Researcher: The target is the archaeal endoribonuclease Nob1: MKKSEKLILDSVAFISGFPIEGECFTINEVINELKNMYTRTRAEIALSQGKLRILEPSRKEIEKVKRIAAKTGDLLNLSKTDIKLIALAHELNGTLITDDYDIQNVATVMKIKYRGIYERGIKEVFEWKNICKGCGKIFPLNYKGKCDVCGSELKKIAKRSKK

The starting minibinder is: QYPIINSMADLNKVLDQHPEITEDEKGWLRFFLYQLKANKTYKDRLAVVDVFIRLFRKNNAGEAGMKLLLDIGRQELAKVQ

The two are predicted to dock like this:
């Protein structure tokens, strides 16, 4: 039985290699912001597999988000893309996947669920991983050089570890 | 005929023997193999094959690159039937 949680993905989720499994949604502007060919190809694969869908939020939902963001003082810090993602999450009763504080503040006021890519909460030992910025392949921490799959640079990030 | 391609090292050995395949195409082929290995079902691997065929045609891949793409695709699909 599939989980019914609907996940709304911003550009950072794709760039960070967030897993695209189950019911994931985004907007066309997010896909167009993906400049790395390998990141775009991952999104294309997920679309073809039915794990990702591109949707458009209604104008009414967009205007609602704008009004609330103006009241919270966040409107000047939110892009058009951010506003549309919040609107889509509200419309779908979904969960936003984002680390952006301004998005999270508006989501809190609108009672929209959200989760960070690096969850706050307890409780988990964080391990450093050496990850390809393009394709997401994980390398040993002492690895030097560029990704042997796509040639992109690597970065070190903290990821949750479950012992 | 190609040896069976089980690893990225196998693929790189084959690619080194094909200077007519461009560096961009070699990168796409490496990423293709990585994506095939990351997907465990026939259906999900077929989706990867379809996306990469379209990618290669859109970018006017040469015949050698396209042939290798299809050969790798057939080999990896057969492993999960």
């Amino acid at each position: 039985m599939k989980k019914s949680e609907k996940l709304i993905l911003d550009s950072v989720a794709f760039i960070s290699g967030f897993p695209i499994e189950g019911e994931c949604f985004t907007i066309n502007e997010v896909i167009n912001e993906l400049k790395n060919m390998y990141t775009r190809t991952r999104a294309e694969i997920a679309l073809s597999q039915g794990k990702l869908r591109i949707l458009e939020p209604s104008r009414k939902e967009i205007e609602k988000v704008k009004r609330i963001a103006a009241k919270t003082g966040d409107l000047l810090n939110l892009s058009k893309t951010d506003i549309k993602l919040i609107a889509l999450a509200h419309e779908l009763n979904g969960t936003l996947i984002t680390d952006d504080y301004d998005i999270q503040n508006v989501a809190t006021v609108m009672k929209i669920k959200y989760r960070g890519i690096y969850e706050r909460g307890i409780k988990e030992v964080f391990e450093w991983k050496n990850i390809c910025k393009g394709c997401g392949k994980i390398f040993p921490l002492n690895y030097k050089g560029k990704c042997d799959v796509c040639g992109s640079e690597l970065k070190k990030i903290a990821k949750r570890s479950k012992k | 005929q190609y040896p069976i391609i089980n690893s990225m090292a196998d693929l790189n050995k084959v690619l080194d023997q094909h200077p007519e395949i461009t560096e961009d195409e070699k990168g796409w082929l490496r990423f293709f193999l990585y994506q095939l290995k990351a997907n465990k079902t026939y259906k999900d691997r077929l989706a990867v094959v379809d996306v990469f065929i379209r990618l290669f045609r859109k970018n006017n891949a040469g015949e050698a690159g396209m042939k290798l793409l299809l050969d790798i695709g057939r080999q990896e699909l057969a492993k999960v039937q």

Modeller: All structures and binding outcomes here are computer predictions, not measurements.

Researcher: The first candidate has V48M and F52N in binder helix 3, where Val48 touches target Ile45 and Phe52 touches target Thr41. What happens?

Modeller: Computed binding goes down sharply, and no reliable pose emerges. Asparagine may be too polar here, or methionine too long. The starting design remains the parent sequence.

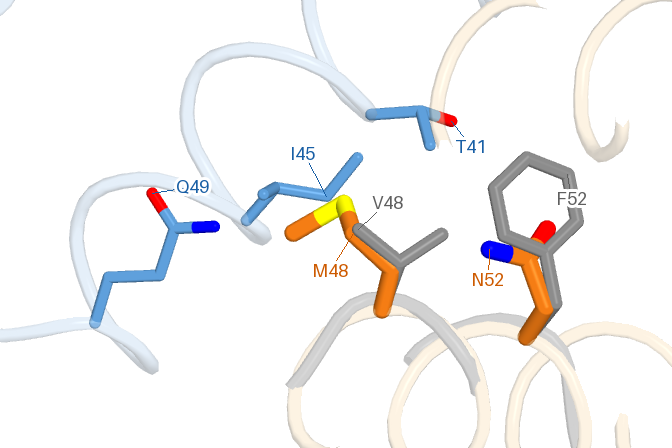
F52N and V48M overlaid on the parent's pose near target Thr41 and Ile45, with old side chains gray, new ones orange and target residues blue. Throughout, dashed lines are the polar contacts of just the one model drawn; the text goes by what most predictions agree on, which may be fewer bonds.

Researcher: What about Y34F with V48L? Tyr34, in binder helix 2, rests against target Lys137 and Val149, and Val48 against target Ile45.

Modeller: The pair is predicted to be very damaging, leaving the binder's placement uncertain. Both swaps are conservative, so the tyrosine hydroxyl or valine's compact shape may matter.

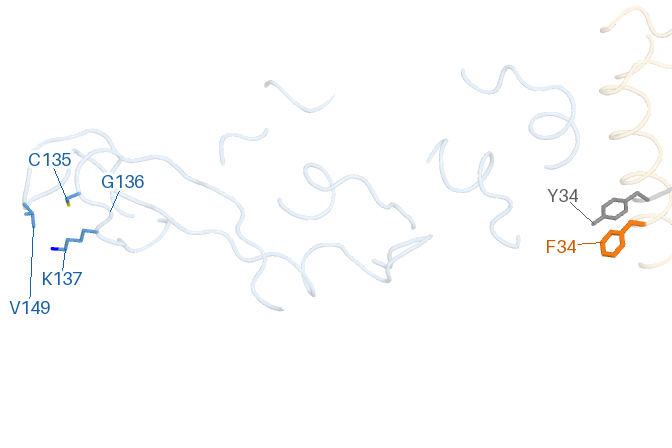
Y34F beside target Cys135, Lys137 and Val149.

Researcher: And Y34M, at that same tyrosine, with D44S? Binder Asp44, in helix 3, has a backbone hydrogen bond with target Gln49 and a salt bridge to target Lys51.

Modeller: Predicted affinity decreases steeply, with no dependable pose. Losing the aromatic ring or the charge pair could explain it.

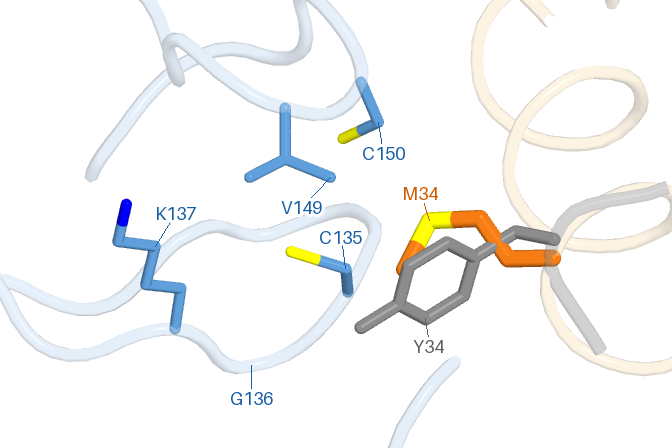
Y34M near target Cys135, Lys137 and Val149.

Researcher: Next come Q35E and D71E. Gln35, in helix 2, touches target Ile45, while Asp71, in helix 4, has no stable target contact.

Modeller: This is predicted to be advantageous, and both swaps enter the parent sequence. Glu35 still touches Ile45, and Glu71 stays off the interface. A negative charge may suit nearby target Arg42, though neither swap is tested alone.

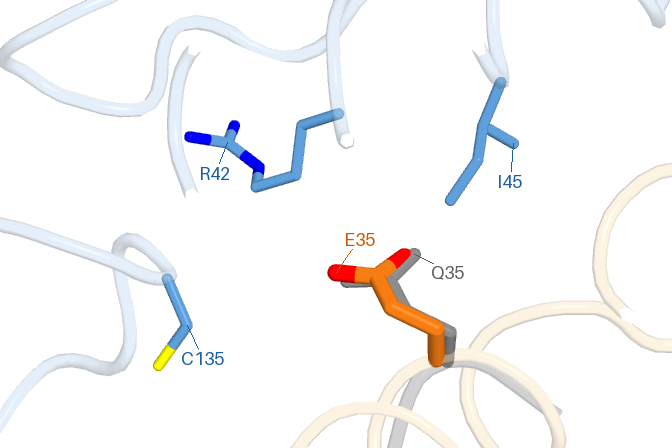
Q35E with target Arg42, Ile45 and Cys135.

Researcher: How do F31Y and V51N fare? Phe31, in helix 2, sits among target Tyr38, Thr41, Arg42 and Cys135. Val51, in helix 3, meets target Glu44 and Ile45.

Modeller: They are predicted to impair binding severely, and the binder cannot be placed reliably. Both add polar groups that may be costly to bury.

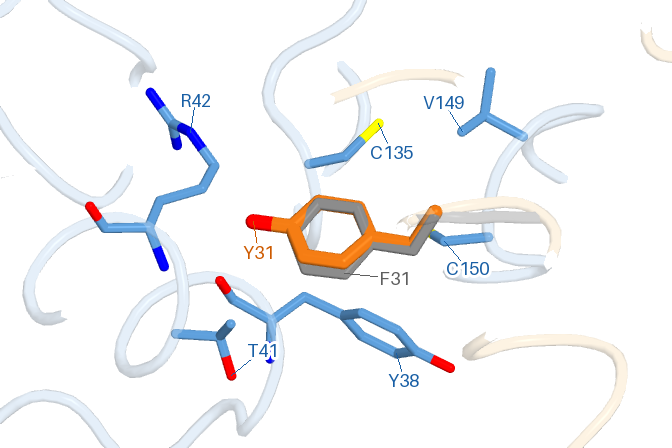
F31Y on the parent's pose, among target Tyr38, Thr41, Arg42 and Cys135.

Researcher: Suppose F31M replaces that ring, and E35R replaces the glutamate against target Ile45?

Modeller: Computed binding goes far down, without a trustworthy pose. Methionine lacks the ring's flat surface, and arginine might repel target Arg42.

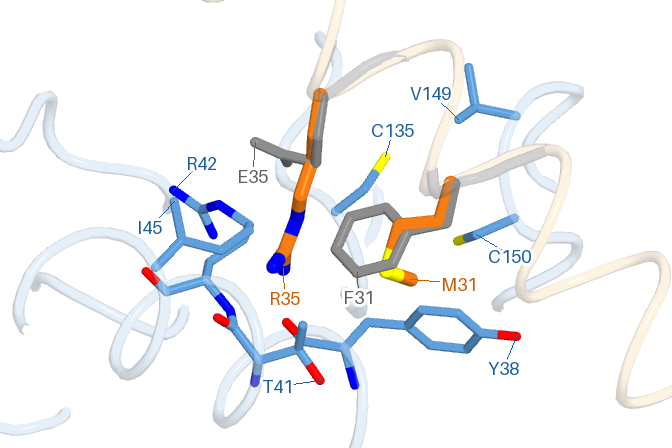
F31M and E35R overlaid on the parent's pose near target Tyr38, Arg42 and Ile45.

Researcher: What if F31M comes with V51M, changing the valine beside target Glu44 and Ile45?

Modeller: Again predicted affinity decreases greatly, and the pose is unresolved. Every candidate replacing Phe31 fares badly, suggesting its ring fits closely, but each carries a second swap.

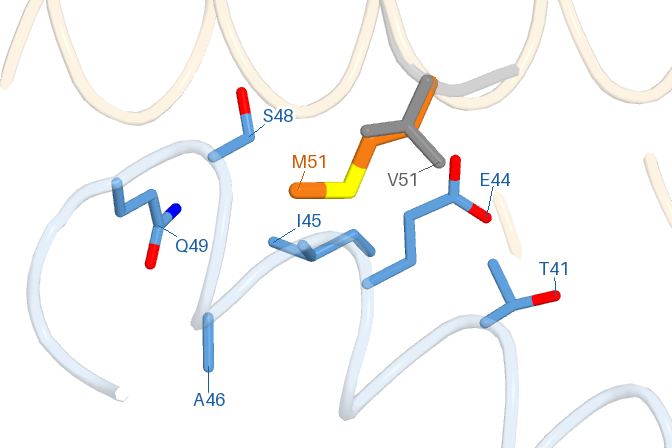
V51M on the parent's pose beside target Glu44, Ile45 and Ser48.

Researcher: And Y34R with E35A? In this parent, Tyr34 touches target Cys135 and Val149, and Glu35 touches target Ile45.

Modeller: That combination is predicted to be highly damaging, with no clear docking arrangement. Adding a positive charge and removing a negative one may be unfavorable near target Lys137 and Arg42.

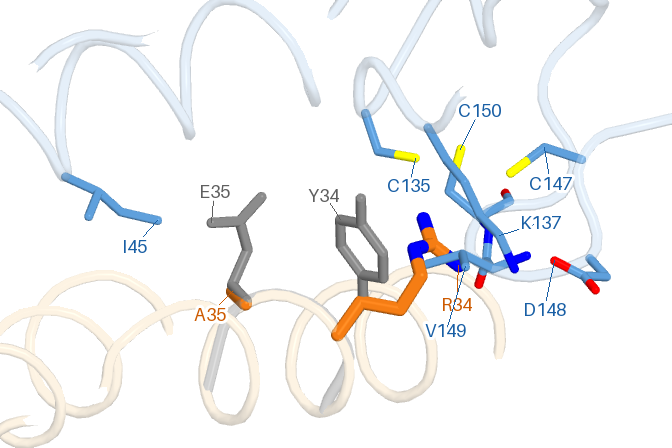
Y34R and E35A overlaid on the parent's pose, with target Ile45, Cys135, Lys137 and Val149.

Researcher: Consider A9E in helix 1 and D50K in helix 3. Neither original residue contacts the target consistently.

Modeller: Computed binding goes up, so both join the parent sequence. Neither new residue makes a lasting target contact, and the contacts don't explain the gain.

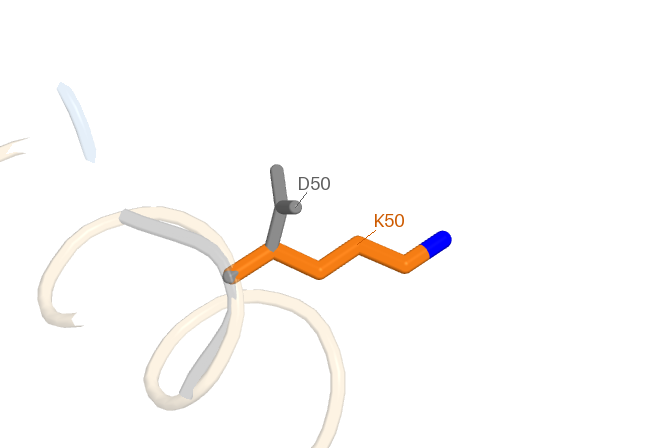
D50K, with no target residue close enough to draw.

Researcher: What of D44V and V48I? Asp44 engages target Gln49 and Lys51, and Val48 lies against target Ile45.

Modeller: They are predicted to impair binding heavily, and no convincing pose remains. Valine cannot form the Lys51 salt bridge, and isoleucine may crowd position 48, as the other larger residues there may have done.

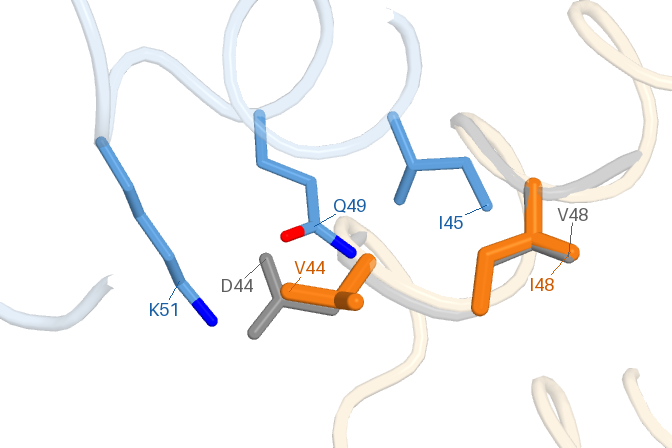
D44V and V48I on the parent's pose, facing target Ile45, Gln49 and Lys51.

Researcher: Another candidate has W28R and L55Q. Trp28, in helix 2, covers target Met37 and Tyr38. Leu55, in helix 3, just grazes target Met37 and Thr41.

Modeller: Predicted affinity decreases sharply. Arg28 keeps Met37 but loses Tyr38, while Gln55 rests on Thr41 and hydrogen bonds to it and to target Glu44. Those bonds may not repay the loss of nonpolar packing.

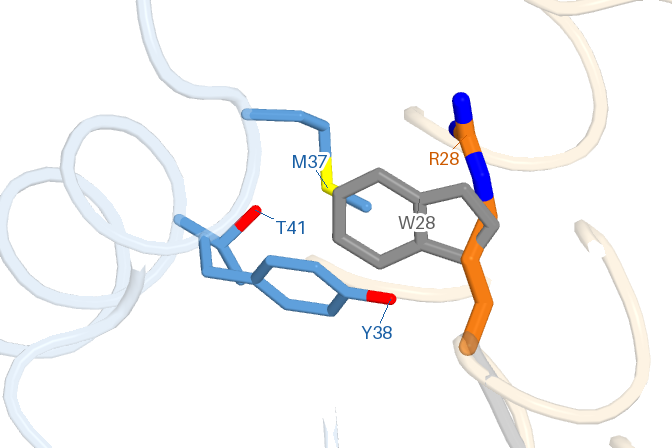
W28R next to target Met37, Tyr38 and Thr41.

Researcher: How about E35T and A47L? Glu35 contacts target Ile45, and Ala47, in helix 3, sits against target Ser48 and Gln49.

Modeller: Computed binding goes down a long way. Thr35 only brushes Ile45, Leu47 keeps just Gln49, and binder Val48 loses Ile45. The bulkier leucine may push the helices apart, though the lost charge could also contribute.

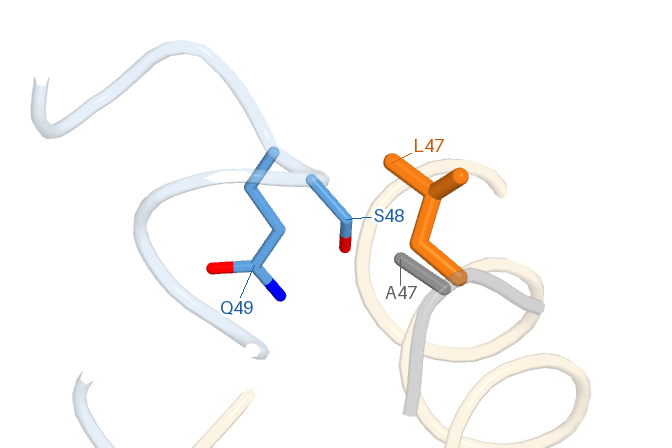
A47L facing target Ser48 and Gln49.

Researcher: And W28F with F52L? Trp28 lies on target Met37 and Tyr38, and Phe52 on target Thr41.

Modeller: Predicted affinity increases, and the parent sequence takes both swaps. Phe28 retains Met37 and Tyr38, Leu52 lightly touches target Thr41 and Ile45, and binder Phe31 gains contact with Ile45. Smaller nonpolar side chains may let the helices settle closer, but the credit belongs to the pair.

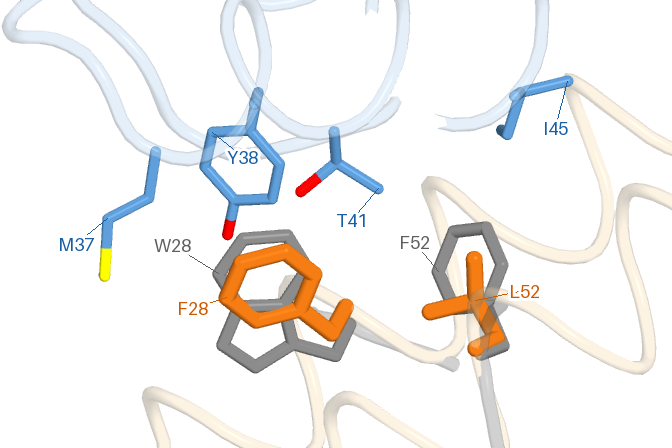
W28F and F52L with target Met37, Tyr38, Thr41 and Ile45.

Researcher: What do E35I and V51Y do? Glu35 now forms a salt bridge with target Arg42 besides touching Ile45, and Val51 meets target Glu44 and Ile45.

Modeller: They are predicted to be severely damaging, and the binder finds no reliable position. Isoleucine cannot keep the salt bridge, and tyrosine may be too large for valine's space.

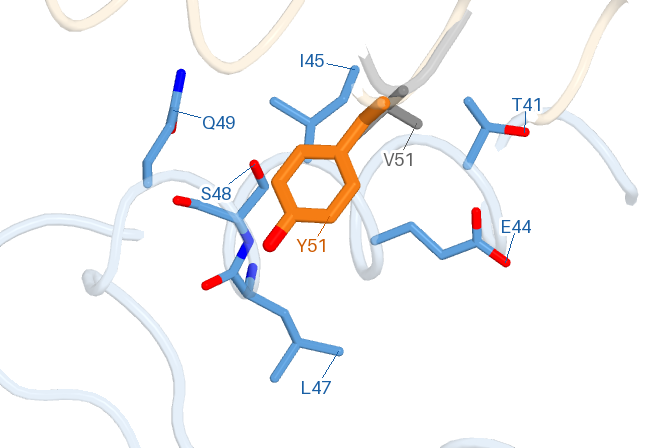
V51Y overlaid on the parent's pose near target Glu44, Ile45 and Ser48.

Researcher: Then E35L with I53T? Glu35 has those same partners, and Ile53, in helix 3, makes no persistent target contact.

Modeller: Computed binding goes down steeply, so neither is kept. Leu35 still touches target Ile45, but the salt bridge is gone. Binder Phe28 loses target Tyr38, and Phe31 loses target Arg42 and Ile45, although Tyr34 gains target Cys135 and Leu52 settles onto target Thr41 and Ile45. Glutamate's charge probably helps seat helix 2, but I53T might also disturb the binder's fold.

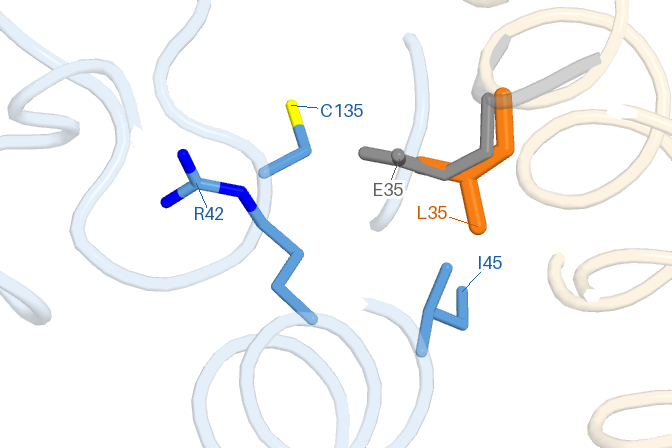
E35L near target Arg42, Ile45 and Cys135.

Researcher: Which design is best overall?

Modeller: The one carrying A9E, W28F, Q35E, D50K, F52L and D71E. Its computed binding is far better than the start's, and its interface is confidently predicted: QYPIINSMEDLNKVLDQHPEITEDEKGFLRFFLYELKANKTYKDRLAVVKVLIRLFRKNNAGEAGMKLLLEIGRQELAKVQ

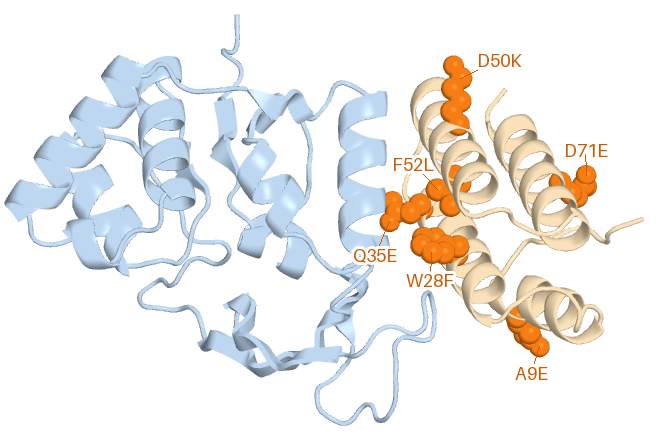
The final complex, with the target pale blue, the binder pale orange and side chains that differ from the start as orange spheres.

Researcher: What does this target want from a binder?

Modeller: The predictions favor a closely fitted nonpolar face on binder helices 2 and 3, edged with polar partners. On helix 2, that means phenylalanine at 28 against target Met37 and Tyr38, phenylalanine at 31 among target Tyr38, Thr41, Arg42, Ile45 and Cys135, and tyrosine at 34 beside target Lys137. On helix 3, they favor small side chains, with Ala47, Val48 and Val51 lying along target Glu44, Ile45, Ser48 and Gln49. Leucine suffices at 52.

Around that face, binder Glu35 pairs with target Arg42, binder Asp44 with target Lys51, and binder Arg54 with target Glu44. Binder Asn39 hydrogen bonds to target Gln49, though no candidate tests Asn39 or Arg54.

The predictions disfavor removing the acids at 35 and 44, enlarging 47, 48 or 51, replacing Phe31 or Tyr34, and putting polar side chains into the nonpolar face, even where new hydrogen bonds form. Because every swap comes in a pair, these preferences for single positions remain inferences.